# Mutating a minibinder against a Betaproteobacteria transcriptional regulator

The target was a transcriptional regulator from Betaproteobacteria.

Target sequence: MKRPERERRTLPPDTSTPESVQLDVVEIGARIKRARAALGLTQDALAVLAGSPSKRGIQENESGNTMPGGQIIGTLVCAGVNANWLLTGEGSMLLAELQAATPTAPFETARLQLALEAVEEGLAATSRTMPPDKKAELILAVYDLLDDVDATSKGKILRLVKLAA

Starting binder sequence: DDEDDDEDEELDEEELAMLKRMLRILEKLLEVLEKYIEELESSEDAGDEEVQEDIAFYRRFRMRLKRHIVRKRMRIALYQ

Predicted structure:
Amino acid sequence: MKRPERERRTLPPDTSTPESVQLDVVEIGARIKRARAALGLTQDALAVLAGSPSKRGIQENESGNTMPGGQIIGTLVCAGVNANWLLTGEGSMLLAELQAATPTAPFETARLQLALEAVEEGLAATSRTMPPDKKAELILAVYDLLDDVDATSKGKILRLVKLAA
Amino acid sequence: DDEDDDEDEELDEEELAMLKRMLRILEKLLEVLEKYIEELESSEDAGDEEVQEDIAFYRRFRMRLKRHIVRKRMRIALYQ
């Protein structure tokens, strides 16, 4: 017997959930297509991003023949698609953080310093140089990656960077 | 001259090479992070509250890192 007490002993979805929240495989497929187009991706490109062997799974999802798996949904979410919108149609297609053109958080000198150190350590370890504009882009990506740095987070991040060296 | 084609091709090649370099760095960091999380999860100290807080922090960091990796891969796919 599987499913101990953590098993979802939940009942049928007969609860008073509003009808507009029901999942519709055809509507989800249409929203996948819209999201893929908004990202500028072909079906082949999305399949590659999701680790799928071919675009056939994407085609089946978009046509409404199959419910998309978690890997496709997770890839779209990582690319900036709002999962709530994808599954239910509610809200914006894209996550608010991708709709904002300017960072809303205050610039943090300590976080920038850590990002610079991580990038410089990585380049030095590989004996590589990088054009200034691309190096800046990488520093900003790492800076964004470290967006919750504080006194306790800094030590944990430095430990990880040292392990990566 | 065929400047449009040459300029686009040169810019795409240089930009693509930079994106691939950045992606390689992020993928290496992910590899190190995954191993460290596994070490923490399998340690005798895994039940310690401090270790659990570290694991939770590194799991959130891993998710952000995966997001950046997917976005770099997406940009590379758009250039190819």

All structures and outcomes here were computed predictions, and none was confirmed by experiment.

## 1. F57W

In binder helix 2, F57 rested against target S153, K156 and I157. F57W was predicted to be beneficial and entered the parent sequence. W57 kept the same partners, and its larger ring probably covered them more fully. Elsewhere, binder R64 gained a hydrogen bond to the backbone of target L145, and binder M74 reached target A79.

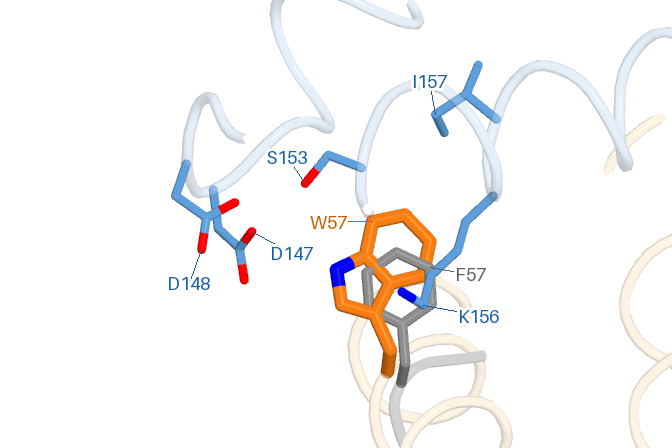
F57W beside target S153, K156 and I157, with the old side chain gray, the new one orange and target residues blue. Dashes in these pictures mark polar contacts in a single prediction; only those that persist from model to model count as bonds in the text.

## 2. K28L

K28, in binder helix 1, only grazed target A164. Leucine here was predicted to be deleterious, so the parent sequence stood. L28 found no lasting partner, and binder M74 lost target A79. The mutation may have left a hydrophobic side chain exposed where lysine suited the solvent.

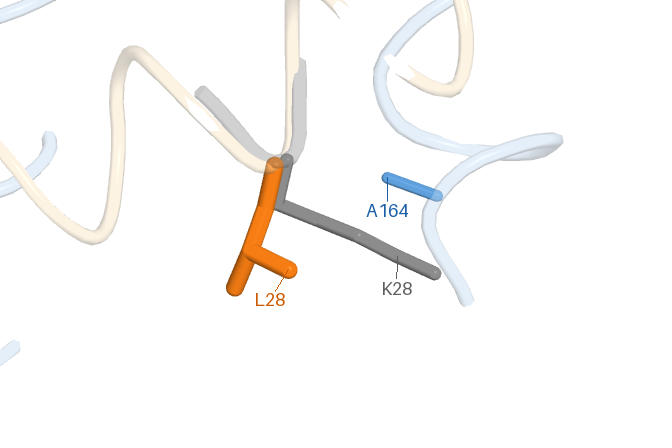
K28L near target A164.

## 3. M22G, L33V and R67L

In binder helix 1, M22 lay against target E137 and L33 against target L160, while R67 in helix 2 met target C78. The combination was predicted to be beneficial, and all three mutations were carried forward.

G22 hardly reached target E137, V33 kept target L160, and L67 touched both C78 and A79 on the target. Binder R71 lost a salt bridge to target E97. Leucine plausibly suited the small nonpolar patch better than arginine, but no mutation could be credited individually.

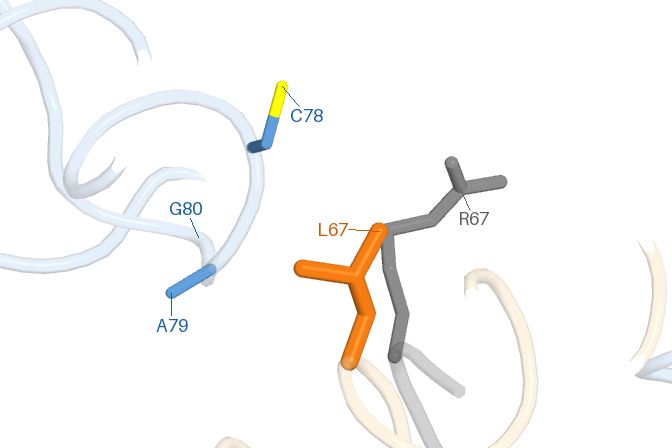
R67L beside target C78, A79 and G80.

## 4. D54Y, R64Y and V70W

These mutations fell in binder helix 2. D54 formed a salt bridge with target K156, R64 paired with target D147 and hydrogen-bonded to the L145 backbone, and V70 touched target L39 and A79. The design was predicted to be strongly deleterious and was dropped. The binder could not be placed reliably, leaving its new contacts unknown. Removing two salt bridges while adding bulky rings was a possible cause.

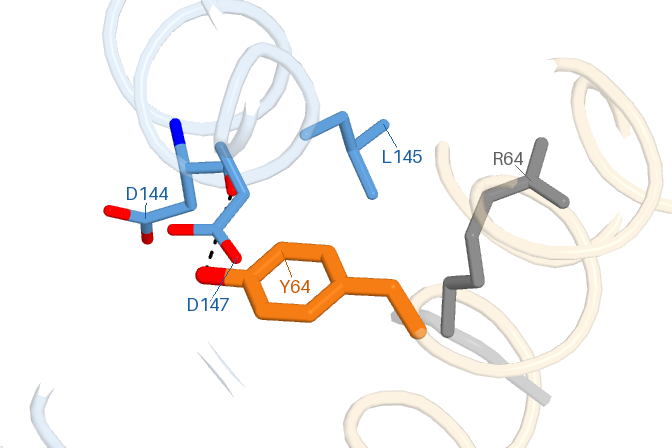
R64Y with target D144, L145 and D147.

## 5. F61K and H68F

On binder helix 2, F61 sat among target L145, I157 and L160, and H68 lay against target D144 and L145. Predicted to be beneficial, this design became the parent sequence.

The binder shifted. K61 stayed against target L145, hydrogen-bonded to its backbone and formed a salt bridge with target D147, while F68 kept only target D144. Binder R64 gained a hydrogen bond to the target's D144 backbone but approached the similarly charged R111, and binder L67 reached target L98. Binder W57 and Y58 lost target S153 and L160, respectively. Lysine's polar bonds may have outweighed the lost packing, although F68 could also have contributed.

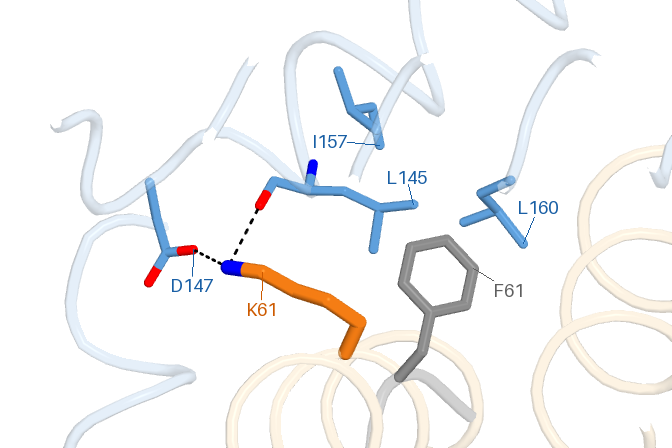
F61K among target L145, D147, I157 and L160.

## 6. V32I

V32, in binder helix 1, nestled against target L163 and A164. The slightly larger isoleucine was predicted to be deleterious and was not kept. I32 held both partners, but binder L29 lost target L160 and binder Y36 lost target L163. Although binder Y58 gained contacts with target R159 and L160, the extra bulk seemed to disturb packing along helix 1.

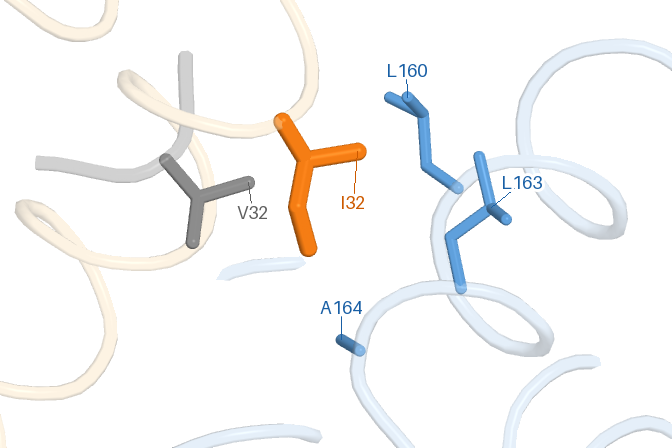
V32I beside target L160, L163 and A164.

## 7. V32M, L65V and K66F

Binder V32 touched target L163 and A164; in helix 2, L65 met target L145 and K66 brushed target C78. Together the mutations were predicted to be strongly deleterious, leaving the parent sequence unchanged. M32 and V65 kept the earlier partners, F66 reached target L49, and binder L29 gained target A164. These contacts did not explain the decline.

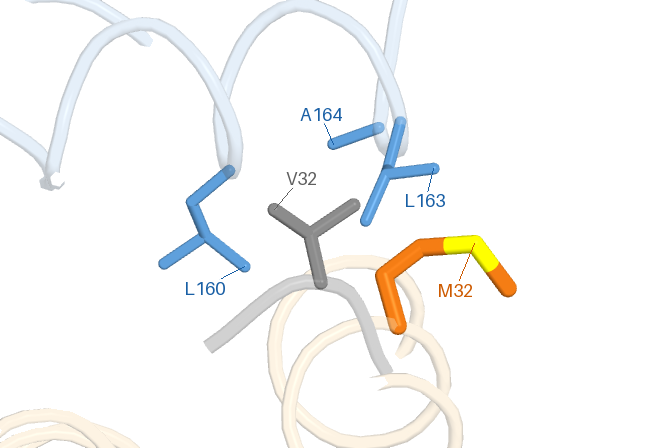
V32M beside target L160, L163 and A164.

## 8. M18F and D54E

M18 in binder helix 1 and D54 in helix 2 made only glancing contact with target E137 and K156, respectively. This design was predicted to be strongly deleterious and was set aside. F18 remained marginal, E54 formed a salt bridge with target R159, and binder Y58 lost its packing against target K156. The longer acid may have disturbed that region, though its effect was not isolated.

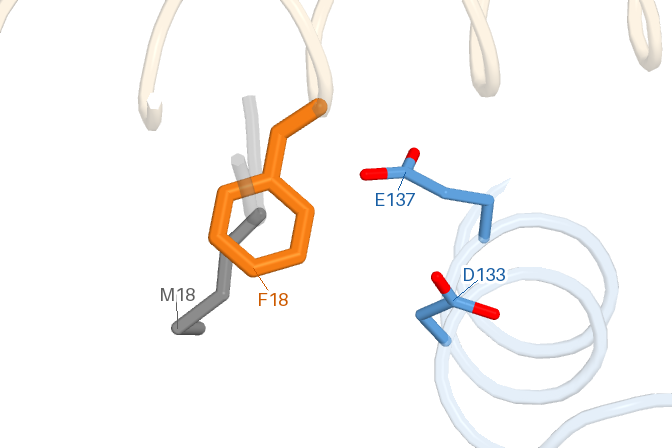
M18F near target D133 and E137.

## 9. G22F, L26F and K28N

Along binder helix 1, G22 and L26 skimmed target E137 and A141, respectively, while K28 now rested on target A164. The set was predicted to be strongly deleterious and was discarded.

F22 met target E137 and L140, F26 met target A141, and N28 hydrogen-bonded to the backbone of target A164. Binder R21 traded packing against target D133 for a salt bridge with E137. The added contacts did not account for the outcome, though two new rings might have crowded this face.

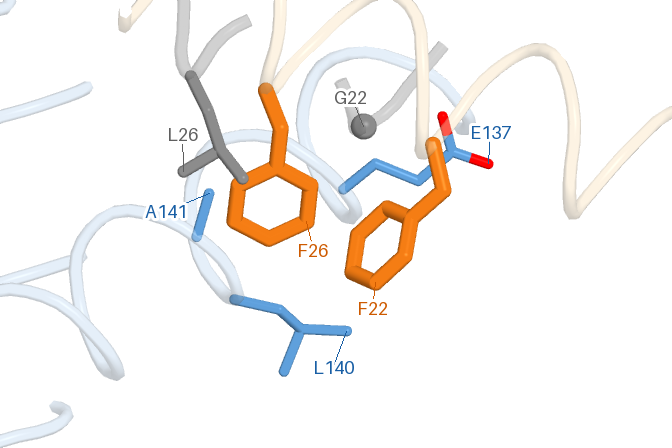
G22F and L26F facing target E137, L140 and A141.

## 10. Y58L

Y58, in binder helix 2, lay against target K156 and hydrogen-bonded to its backbone. The mutation was predicted to be deleterious, so tyrosine stayed. The binder moved, bringing L58 and W57 onto target L160 while binder L29 lost it. Leucine lacks tyrosine's hydroxyl and ring, which probably helped anchor the helix at target K156.

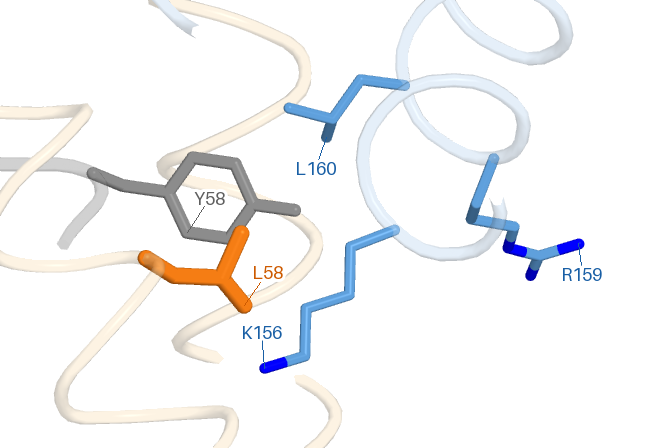
Y58L with target K156, R159 and L160.

## 11. M63A

M63, in binder helix 2, touched target E97. Trimming it to alanine was predicted to be neutral, and the parent sequence was retained. A63 had no persistent partner, and binder L67 lost target L98, suggesting that both contacts were dispensable.

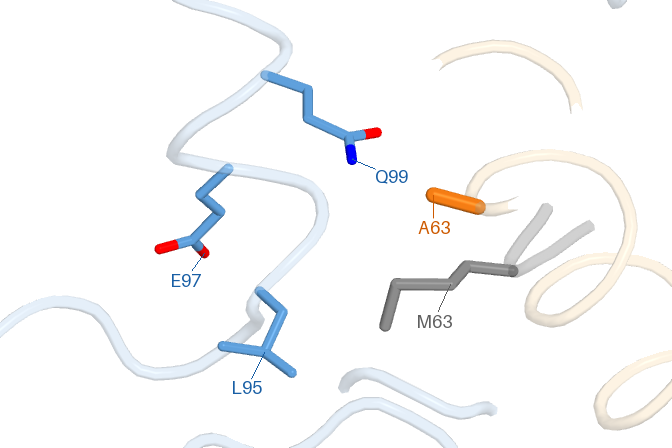
M63A near target L95, E97 and Q99.

## 12. L78A

Near the end of binder helix 2, L78 had no stable contact with the target. L78A was predicted to be neutral and was not adopted. A78 was equally detached, and binder L67 again lost target L98. The position appeared to lie outside the working interface.

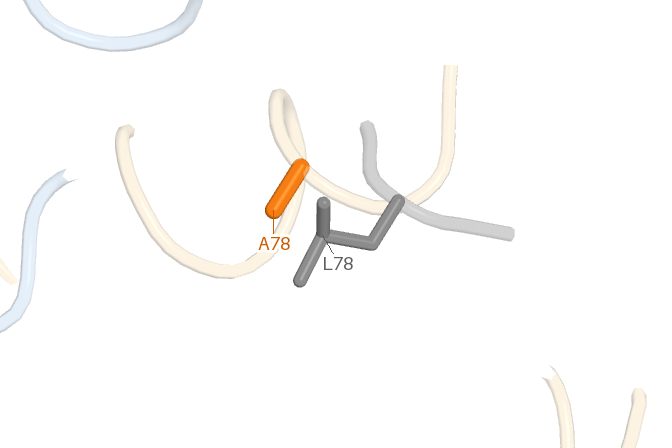
L78A, with no target residue close enough to draw.

## 13. K61V and L67G

In binder helix 2, K61 engaged target L145 and D147, and L67 lay against target A79 and L98. The pair was predicted to be deleterious and was not carried forward.

V61 kept only the packing against target L145, and G67 made no lasting contact. The binder shifted, with W57 regaining target S153 and both R64 and F68 engaging target L145. These gains apparently could not replace what the two side chains had supplied.

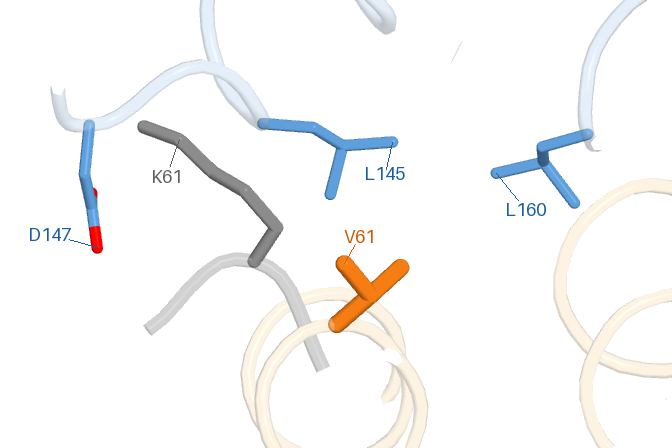
K61V beside target L145, D147 and L160.

## 14. L26W, W57D and R64Y

L26 in binder helix 1 grazed target A141, and W57 in helix 2 covered target K156 and I157. Binder R64 paired with target D147, sat near target R111 and hydrogen-bonded to the target backbone at E97, L98 and D144. The design was predicted to be strongly deleterious and was dropped.

No dependable binding arrangement emerged. Both designs containing R64Y ended this way, hinting that the arginine mattered, but replacing W57 with a small acid or enlarging L26 could also have been responsible.

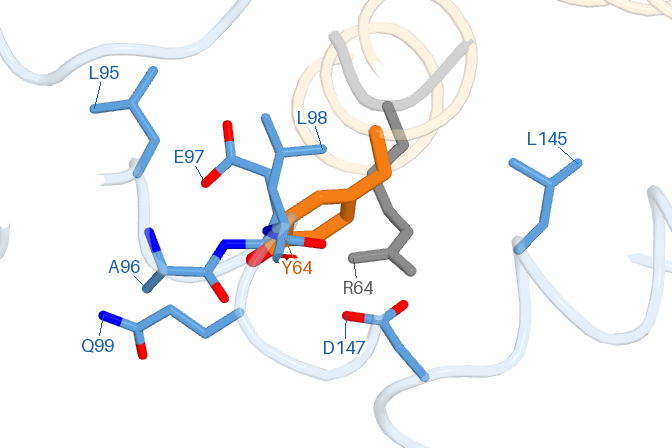
R64Y, with the variant laid onto the earlier design's pose, near target E97, L98, L145 and D147.

## 15. K61V

This design changed only binder K61, which packed against target L145, hydrogen-bonded to its backbone and paired with target D147. On its own, K61V was predicted to be deleterious, and lysine was retained.

V61 still touched target L145 but made neither polar bond. The binder shifted, its R64 moving onto target L145 and its L67 leaving target L98. Nonpolar contact alone therefore seemed a poor substitute for lysine's reach and charge.

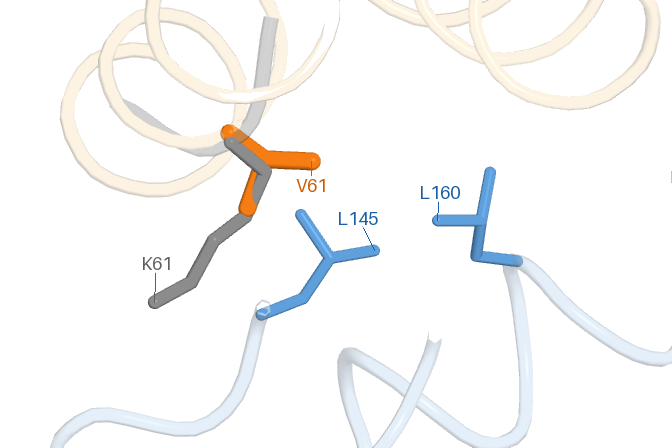
K61V, with the old binder laid onto the new pose, near target L145 and L160.

## The final design and what the target favored

The best design was design 5, which carried M22G, L33V, F57W, F61K, R67L and H68F. Its interface was confidently modelled and predicted to be far better than the starting one.

Final binder sequence: DDEDDDEDEELDEEELAMLKRGLRILEKLLEVVEKYIEELESSEDAGDEEVQEDIAWYRRKRMRLKLFIVRKRMRIALYQ

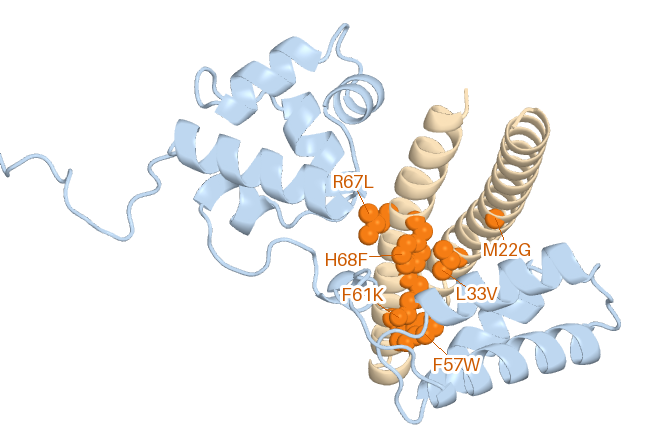
The whole final complex, with the target pale blue, the binder pale orange and side chains that differ from the start as orange spheres.

On binder helix 2, the predictions favored aromatic residues beside target K156: tryptophan at 57 for packing and tyrosine at 58 for a backbone hydrogen bond. They also favored long, positive side chains that reached target D147 and the nearby backbone, with direct support for K61 and indirect support for R64. Nonpolar binder residues L65, L67 and M74 covered target L145, A79/L98 and L41/L49, respectively.

On binder helix 1, L29, V32, V33 and Y36 formed a hydrophobic face against target L160, L163 and A164, with compact valine preferred at 32. Binder positions 63 and 78 tolerated alanine.

The predictions disfavored enlarging binder V32, placing leucine at 28 or 58, and placing valine at 61. Designs with new aromatic rings at 18, 22, 26, 54, 64, 66 or 70 also fared much worse, although each carried several mutations.